Editing a nanobody against a Micromonospora flavin reductase

The target is a flavin reductase from Micromonospora, possibly a single domain of it: MWTCDACGRDWPCPATRATPTDAARRATLIPEFSRITRRAIRDLRGRPGGPDPIAIVRRFLWFLPLTDEEARAVALRLR

The starting nanobody, numbered sequentially rather than by an antibody scheme, is: EVQLLESGGGLVQPGGSLRLSCAASGRPISEYDIAWFRQAPGKERELVSEIEEDGTIDYADSVKGRFTISRDNSKNTLYLQMNSLKPEDTAVYYCNALGLTTDGALNYWGQGTLVTVSS

Here is the predicted structure of the unmutated complex.
């Protein structure tokens, strides 16, 4: 399930994604959200009209300051 | 920093076998998601197989059952055993290491090694 029950929007909620992170927090999130991103790509990509993998990467790894080139590289690898 | 150097490519007949090596230097490959990609003439580069940082292995559907990825952390080397080779496996094969950091992503490529499968 990739929607937030509390707000009805795509998970993680916009409020969560707007919250600032420092380097220590980002380091804590990386292992968990790398696994979440792989699962999300598998779950969401297989439908007509589904989001492209780069959009999924930016949604679930929102806390990383990825350049366009880096996001593409991550999307290519987490497929 | 990590540097990647592929070897083991060559000319082989259909049904033949090759073993590719990717020697890494600088940092341990166990710290990265590491993979083999390939690019055939006129086509986009595609993932062949990968070993995730936690050891999970995955294969492209087109190579399952024929190719085996492995690594030897003591030699800091990634391998690809390719069996039952077909003409459509002809490509330049690349080693890739990806690491996520708090400041972005580290993405390293080797120079590639050519595999030609032809009768």

All structures here are computed rather than measured, as is every verdict on whether an edit strengthens, weakens or maintains binding.

Problem: In the binder's CDR3, Thr101 grazes target Ile30 and Leu64, and Ala105 rests against target Glu70. What does T101M/A105H do?

Solution: Predicted affinity falls sharply, so the starting design remains the parent sequence. The variant cannot be placed reliably on the target. Histidine may be too large for the space beside Glu70, though methionine could also contribute.

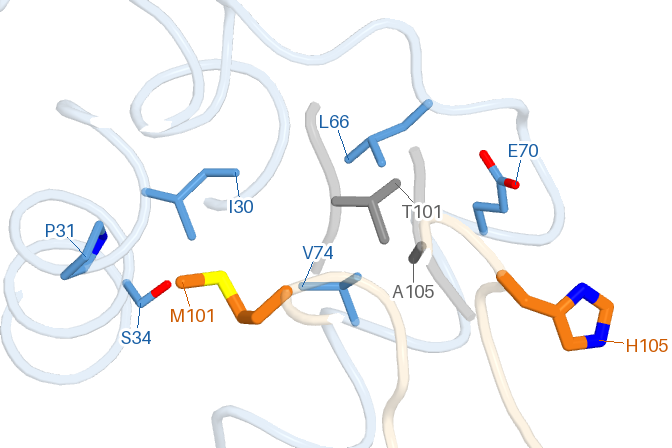
T101M/A105H overlaid on the parent's pose near target Ile30 and Glu70, with old side chains gray, new ones orange and target residues blue. Here and below, any dashes link polar atoms that lie close in one sampled model; the text counts only contacts that most of the models share.

Problem: Asp33 in CDR1 forms a salt bridge with target Arg38 and a backbone hydrogen bond to target Arg77, while Asp58 in CDR2 brushes target Arg79. How does D33E/D58H fare?

Solution: Predicted affinity holds about level, and the parent sequence stays. Glu33 keeps both interactions, suggesting room for a longer acid, and His58 makes no lasting contact.

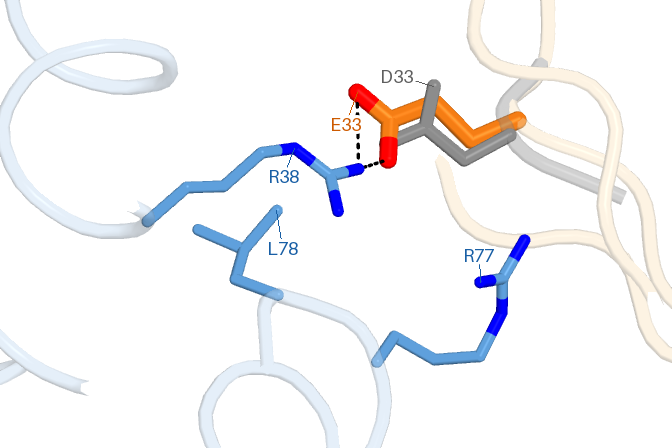
D33E beside target Arg38, Arg77 and Leu78.

Problem: What if D33W/I34L replaces that same Asp33 along with its CDR1 neighbor Ile34, which lightly touches target Arg77?

Solution: The modelled interface is about as good as before, and neither edit is kept. Trp33 lies against target Ser34, Arg77 and Leu78, and Leu34 makes a backbone hydrogen bond to Arg77. The new contacts may offset the lost salt bridge.

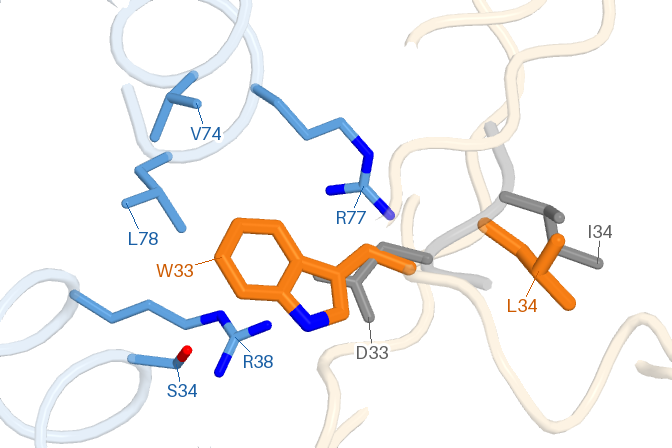
D33W/I34L with target Ser34, Arg38, Arg77 and Leu78.

Problem: Glu52 in CDR2 lies against target Arg38 and pairs with its charge. Thr102 in CDR3 sits on target Ala23, Arg26 and Ala27, with a backbone hydrogen bond to Arg26. What follows from E52I/T102V?

Solution: The modelled interface improves, and this variant becomes the parent sequence. Ile52 still touches Arg38, without the salt bridge, and Val102 keeps threonine's contacts. Nonpolar side chains plausibly suit the alanines and the arginines' hydrocarbon stems, but either edit could be responsible.

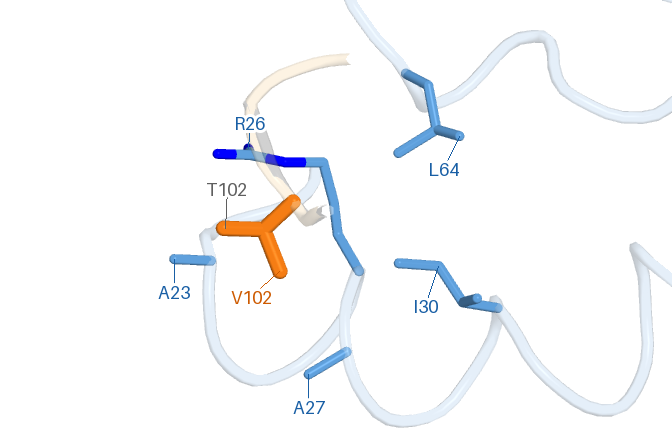
T102V beside target Ala23, Arg26 and Ala27.

Problem: Binder Asp58 now forms a salt bridge with target Arg79, as binder Asp33 does with target Arg38. What is the effect of D33N/D58Y?

Solution: Predicted affinity falls, and the edits are dropped. Asn33 retains only the backbone bond to target Arg77, Tyr58 finds no stable partner, and binder Leu100 loses contact with target Val74. Giving up both charge pairs without new packing probably explains the decline.

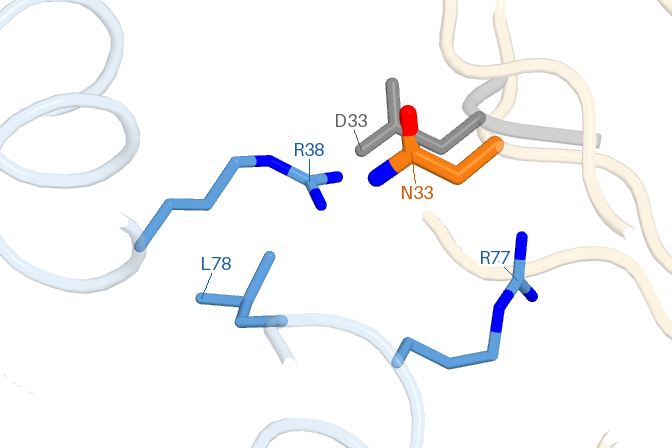
D33N near target Arg38, Arg77 and Leu78.

Problem: In the parent's CDR1, Ile34 has a backbone hydrogen bond to target Arg77, and Ala35 just reaches the same residue. How does I34L/A35L turn out?

Solution: The modelled interface deteriorates badly, and the parent sequence stands. No dependable binding arrangement emerges. Because I34L is tolerated in an earlier variant, crowding by Leu35 is the likelier cause.

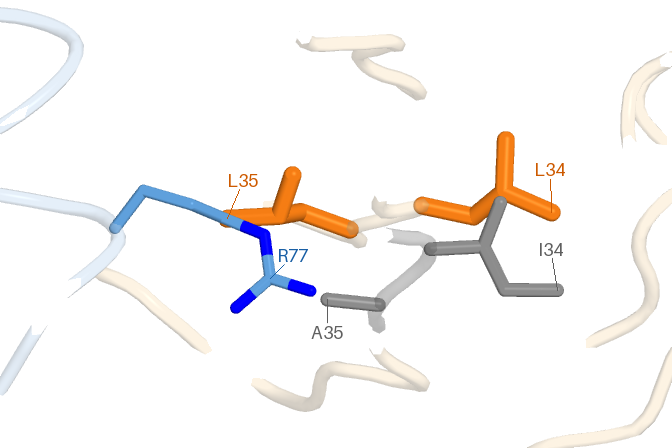
I34L/A35L next to target Arg77.

Problem: Thr56 in CDR2 and Gly99 in CDR3 have no persistent target contact, and binder Thr101 skims target Ile30 and Leu64. What comes of T56S/G99L/T101I?

Solution: Predicted affinity rises, and all three edits join the parent sequence. Ser56 and Leu99 still lack steady partners, and Ile101 touches the same residues just as lightly. The contacts do not explain the gain.

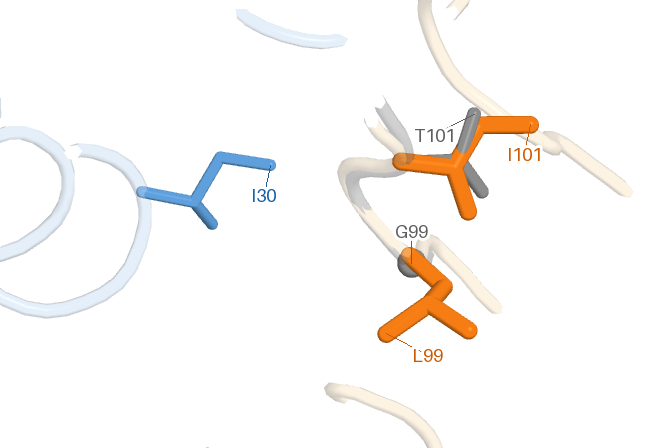
G99L/T101I with target Ile30.

Problem: In CDR3, Leu100 nestles among target Ile30, Leu61 and Leu64, and Ala105 still meets target Glu70. What happens with L100M/A105F?

Solution: Predicted affinity falls steeply, and the variant is set aside with no trustworthy pose. A ring at position 105 may again be too bulky, or methionine may fit the hydrophobic patch less well than branched leucine.

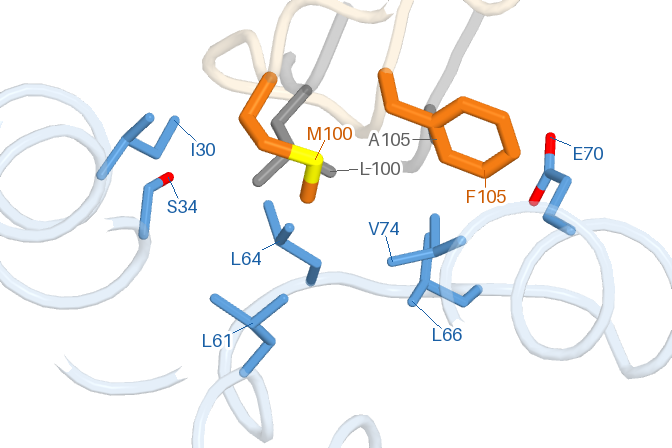
L100M/A105F among target Ile30, Leu61, Leu64 and Glu70.

Problem: Binder Asp33 still holds target Arg38 and Arg77, and binder Ala35 now leans on Arg77. Where does D33V/A35V lead?

Solution: The modelled interface deteriorates greatly, so neither edit is kept. Both valines touch Arg77, but position 33 loses its salt bridge and backbone bond. Framework Phe37 parts from target Leu76, although binder Leu98 and Leu100 gain contacts with target Ala73 and Val74, respectively. Branching close to the backbone may disturb the fit around Arg77.

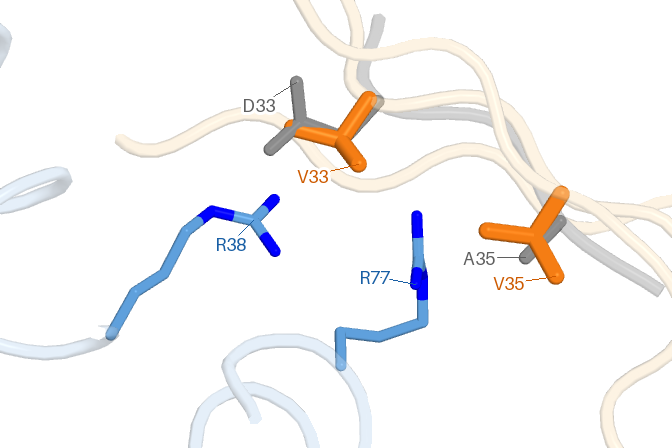
D33V/A35V beside target Arg38 and Arg77.

Problem: D33L/I51Y replaces the same aspartate together with Ile51 in CDR2, which only grazes target Arg77. What is the result?

Solution: Predicted affinity rises, making this the new parent sequence. Leu33 keeps the backbone bond to Arg77, while binder Ala35 loses its packing there. Binder Glu53 takes up a salt bridge with target Arg38 and a hydrogen bond to target Ser34, and binder Asp58 pairs with target Arg42. The gain may come from these rearranged polar contacts, and neither edit can be credited alone.

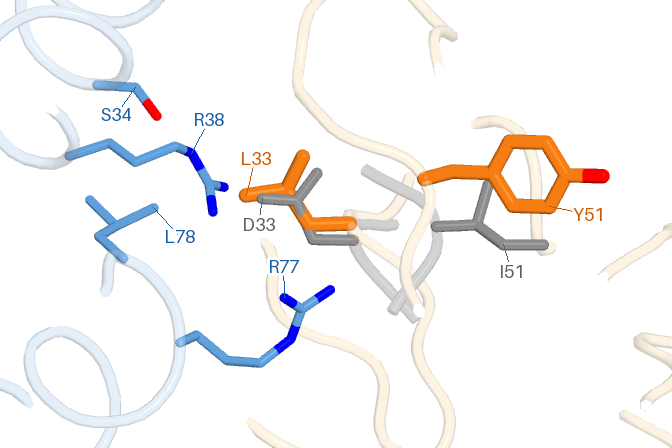
D33L/I51Y with target Ser34, Arg38, Arg77 and Leu78.

Problem: With binder Leu33 bonded through the backbone to target Arg77, and binder Tyr51 brushing that arginine, what does L33N/Y51F do?

Solution: The modelled interface deteriorates, and the parent sequence is retained. Asn33 and Phe51 preserve those local contacts, but binder Glu53 loses its hydrogen bond to target Ser34, binder Leu100 leaves that serine, and binder Asp58 no longer pairs with target Arg42. The edited positions seem to act through other interface residues.

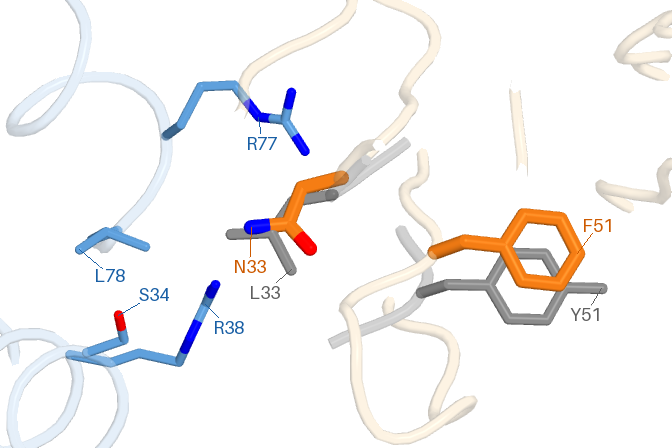
L33N/Y51F near target Ser34, Arg38 and Arg77.

Problem: Ile34 in CDR1 lightly touches target Arg77, and Gly104 in CDR3 skirts target Leu64, Pro65, Leu66 and Glu70. How does I34F/G104M fare?

Solution: Predicted affinity falls a long way, and the edits are discarded. The complex has no convincing pose. Position 34 usually points into a nanobody's core, where a ring may not fit, and the loop may need glycine's small size or flexibility.

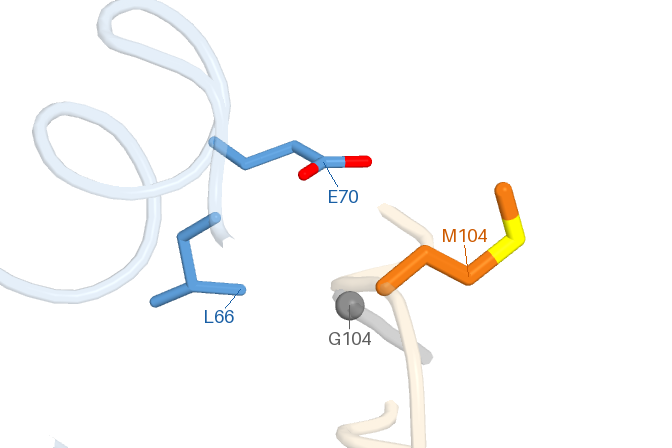
G104M beside target Leu66 and Glu70.

Problem: Glu50 in CDR2 forms salt bridges with target Arg38 and Arg77, while binder Ala105 abuts target Glu70. What does E50Y/A105K bring?

Solution: The modelled interface deteriorates severely, leaving the parent sequence in place. The variant's position is too uncertain to tell whether Lys105 reaches Glu70. Removing the acid between the arginines is probably costly, and position 105 is once more enlarged.

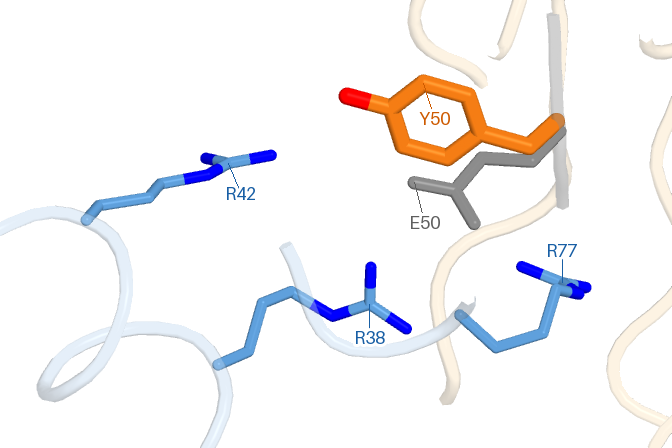
E50Y superimposed on the parent's pose, with target Arg38, Arg42 and Arg77.

Problem: Glu53 in CDR2 engages target Ser34, Arg35 and Arg38. In CDR3, Leu98 covers target Ala73, Val74 and Arg77, and Asp103 grazes target Pro65. What follows from E53H/L98I/D103M?

Solution: There is a large fall in predicted affinity, and the variant is not kept. Without a reliable structure, the cause is open: histidine lacks the negative charge that suits Arg38, and isoleucine may sit poorly on the target helix.

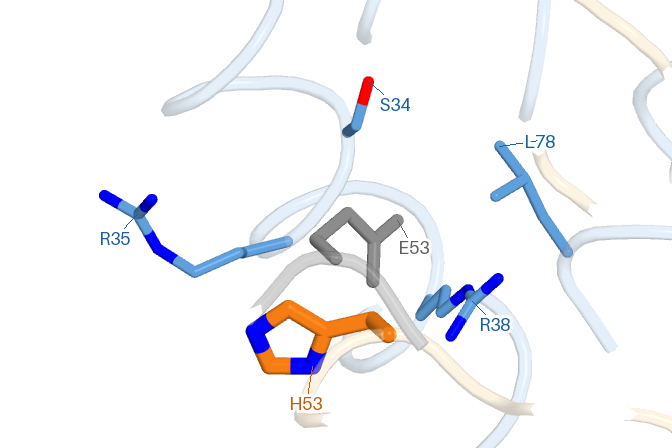
E53H near target Ser34, Arg35 and Arg38.

Problem: Asn96 in CDR3 hydrogen-bonds to target Arg77, which binder Ile34 just reaches. What is the effect of I34Y/N96V?

Solution: The modelled interface deteriorates markedly, and the parent sequence continues. No credible pose is found. Valine's side chain cannot make asparagine's hydrogen bond, and tyrosine may crowd position 34.

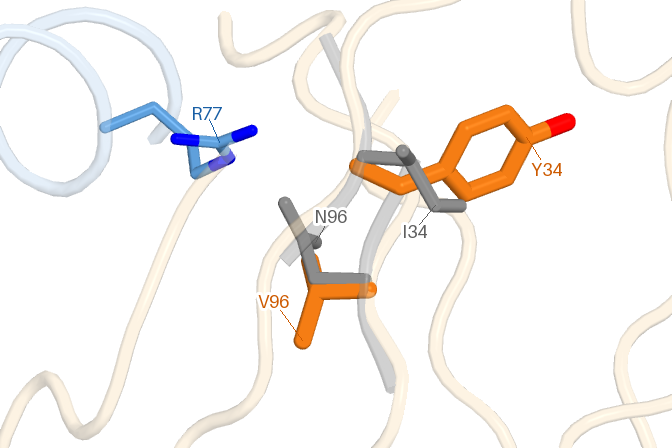
I34Y/N96V laid over the parent's pose beside target Arg77.

Problem: Binder Asp58 pairs with target Arg42, binder Leu100 contacts target Ile30, Ser34, Leu61 and Val74, and binder Val102 sits on target Ala23, Arg26 and Ala27. How does D58Q/L100S/V102Y turn out?

Solution: Predicted affinity falls heavily, and none of the edits is adopted. The new contacts cannot be assigned with confidence. Glutamine removes a charge, serine gives up hydrophobic bulk and tyrosine may overfill valine's site, so any of them could contribute.

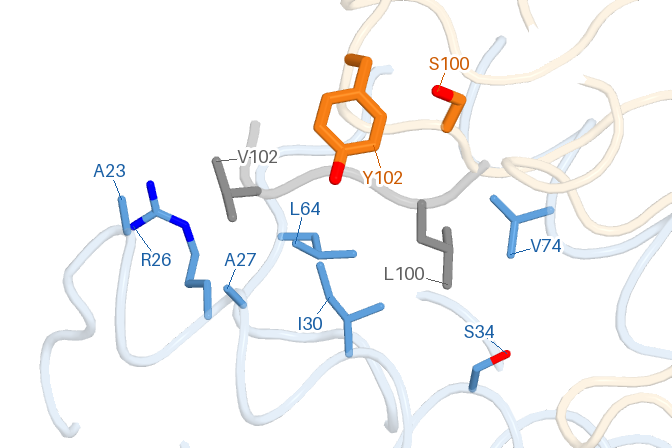
L100S/V102Y overlaid on the parent's pose, with target Ala23, Arg26, Ala27, Ile30 and Val74.

Problem: In CDR3, Leu98 and Leu100 both contact the surface around target Val74, and Gly104 passes close to target Glu70. What happens with L98Q/L100G/G104D?

Solution: The modelled interface deteriorates drastically, and the parent sequence is unchanged. The variant settles into no clear pose. Losing both leucines probably strips away hydrophobic packing, and Asp104 may be repelled by Glu70.

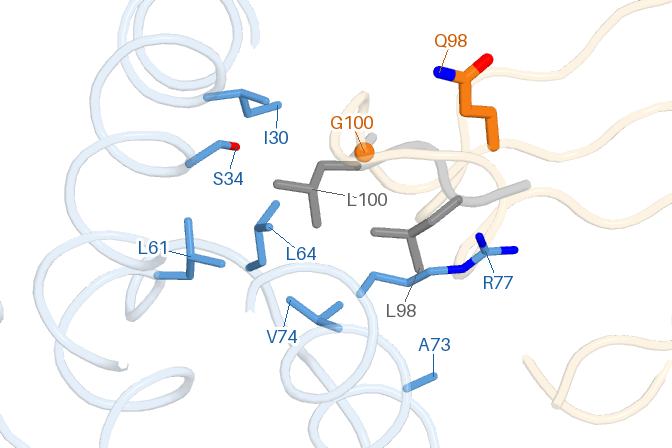
L98Q/L100G among target Ile30, Leu61, Ala73, Val74 and Arg77.

The best design overall carries D33L/I51Y/E52I/T56S/G99L/T101I/T102V: EVQLLESGGGLVQPGGSLRLSCAASGRPISEYLIAWFRQAPGKERELVSEYIEDGSIDYADSVKGRFTISRDNSKNTLYLQMNSLKPEDTAVYYCNALLLIVDGALNYWGQGTLVTVSS

Its predicted affinity is far above that of the starting nanobody, though confidence in the modelled interface is only moderate.

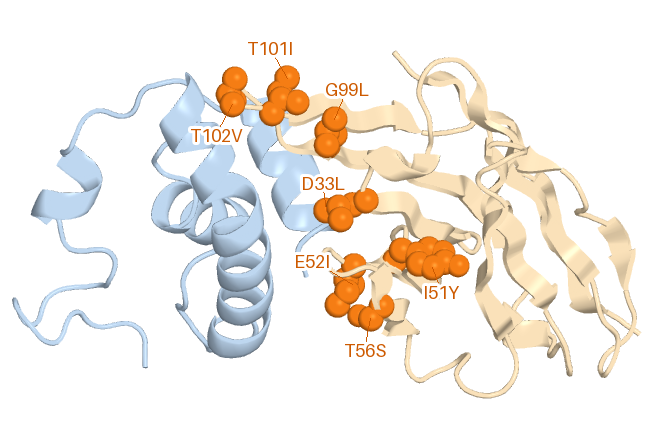
The final complex, with the target pale blue, the binder pale orange and side chains that differ from the start as orange spheres.

Against this target, the predictions favor a binder that combines well-placed acids with nonpolar packing. In CDR2, Glu50, Glu53 and Asp58 meet the target's Arg38, Arg42 and Arg77. Target Arg77 also hydrogen-bonds with binder Asn96 and, through a backbone bond, with position 33. Not every nearby position needs an acid, since the favored design has leucine at 33 and isoleucine at 52.

In CDR3, the predictions favor aliphatic side chains: Leu98 and Leu100 on the surface formed by target Ile30, Leu61, Ala73 and Val74, and Val102 against target Ala23 and Ala27. The framework aromatics Phe37 and Trp109, never edited here, cover target Leu76.

The predictions disfavor variants that enlarge binder Ala35, Gly104 or Ala105, put a ring at 34 or asparagine at 33, or replace Glu50, Glu53, Asn96, Leu98 or Leu100. Each of those edits comes with others, so these cautions are inferences from combined changes.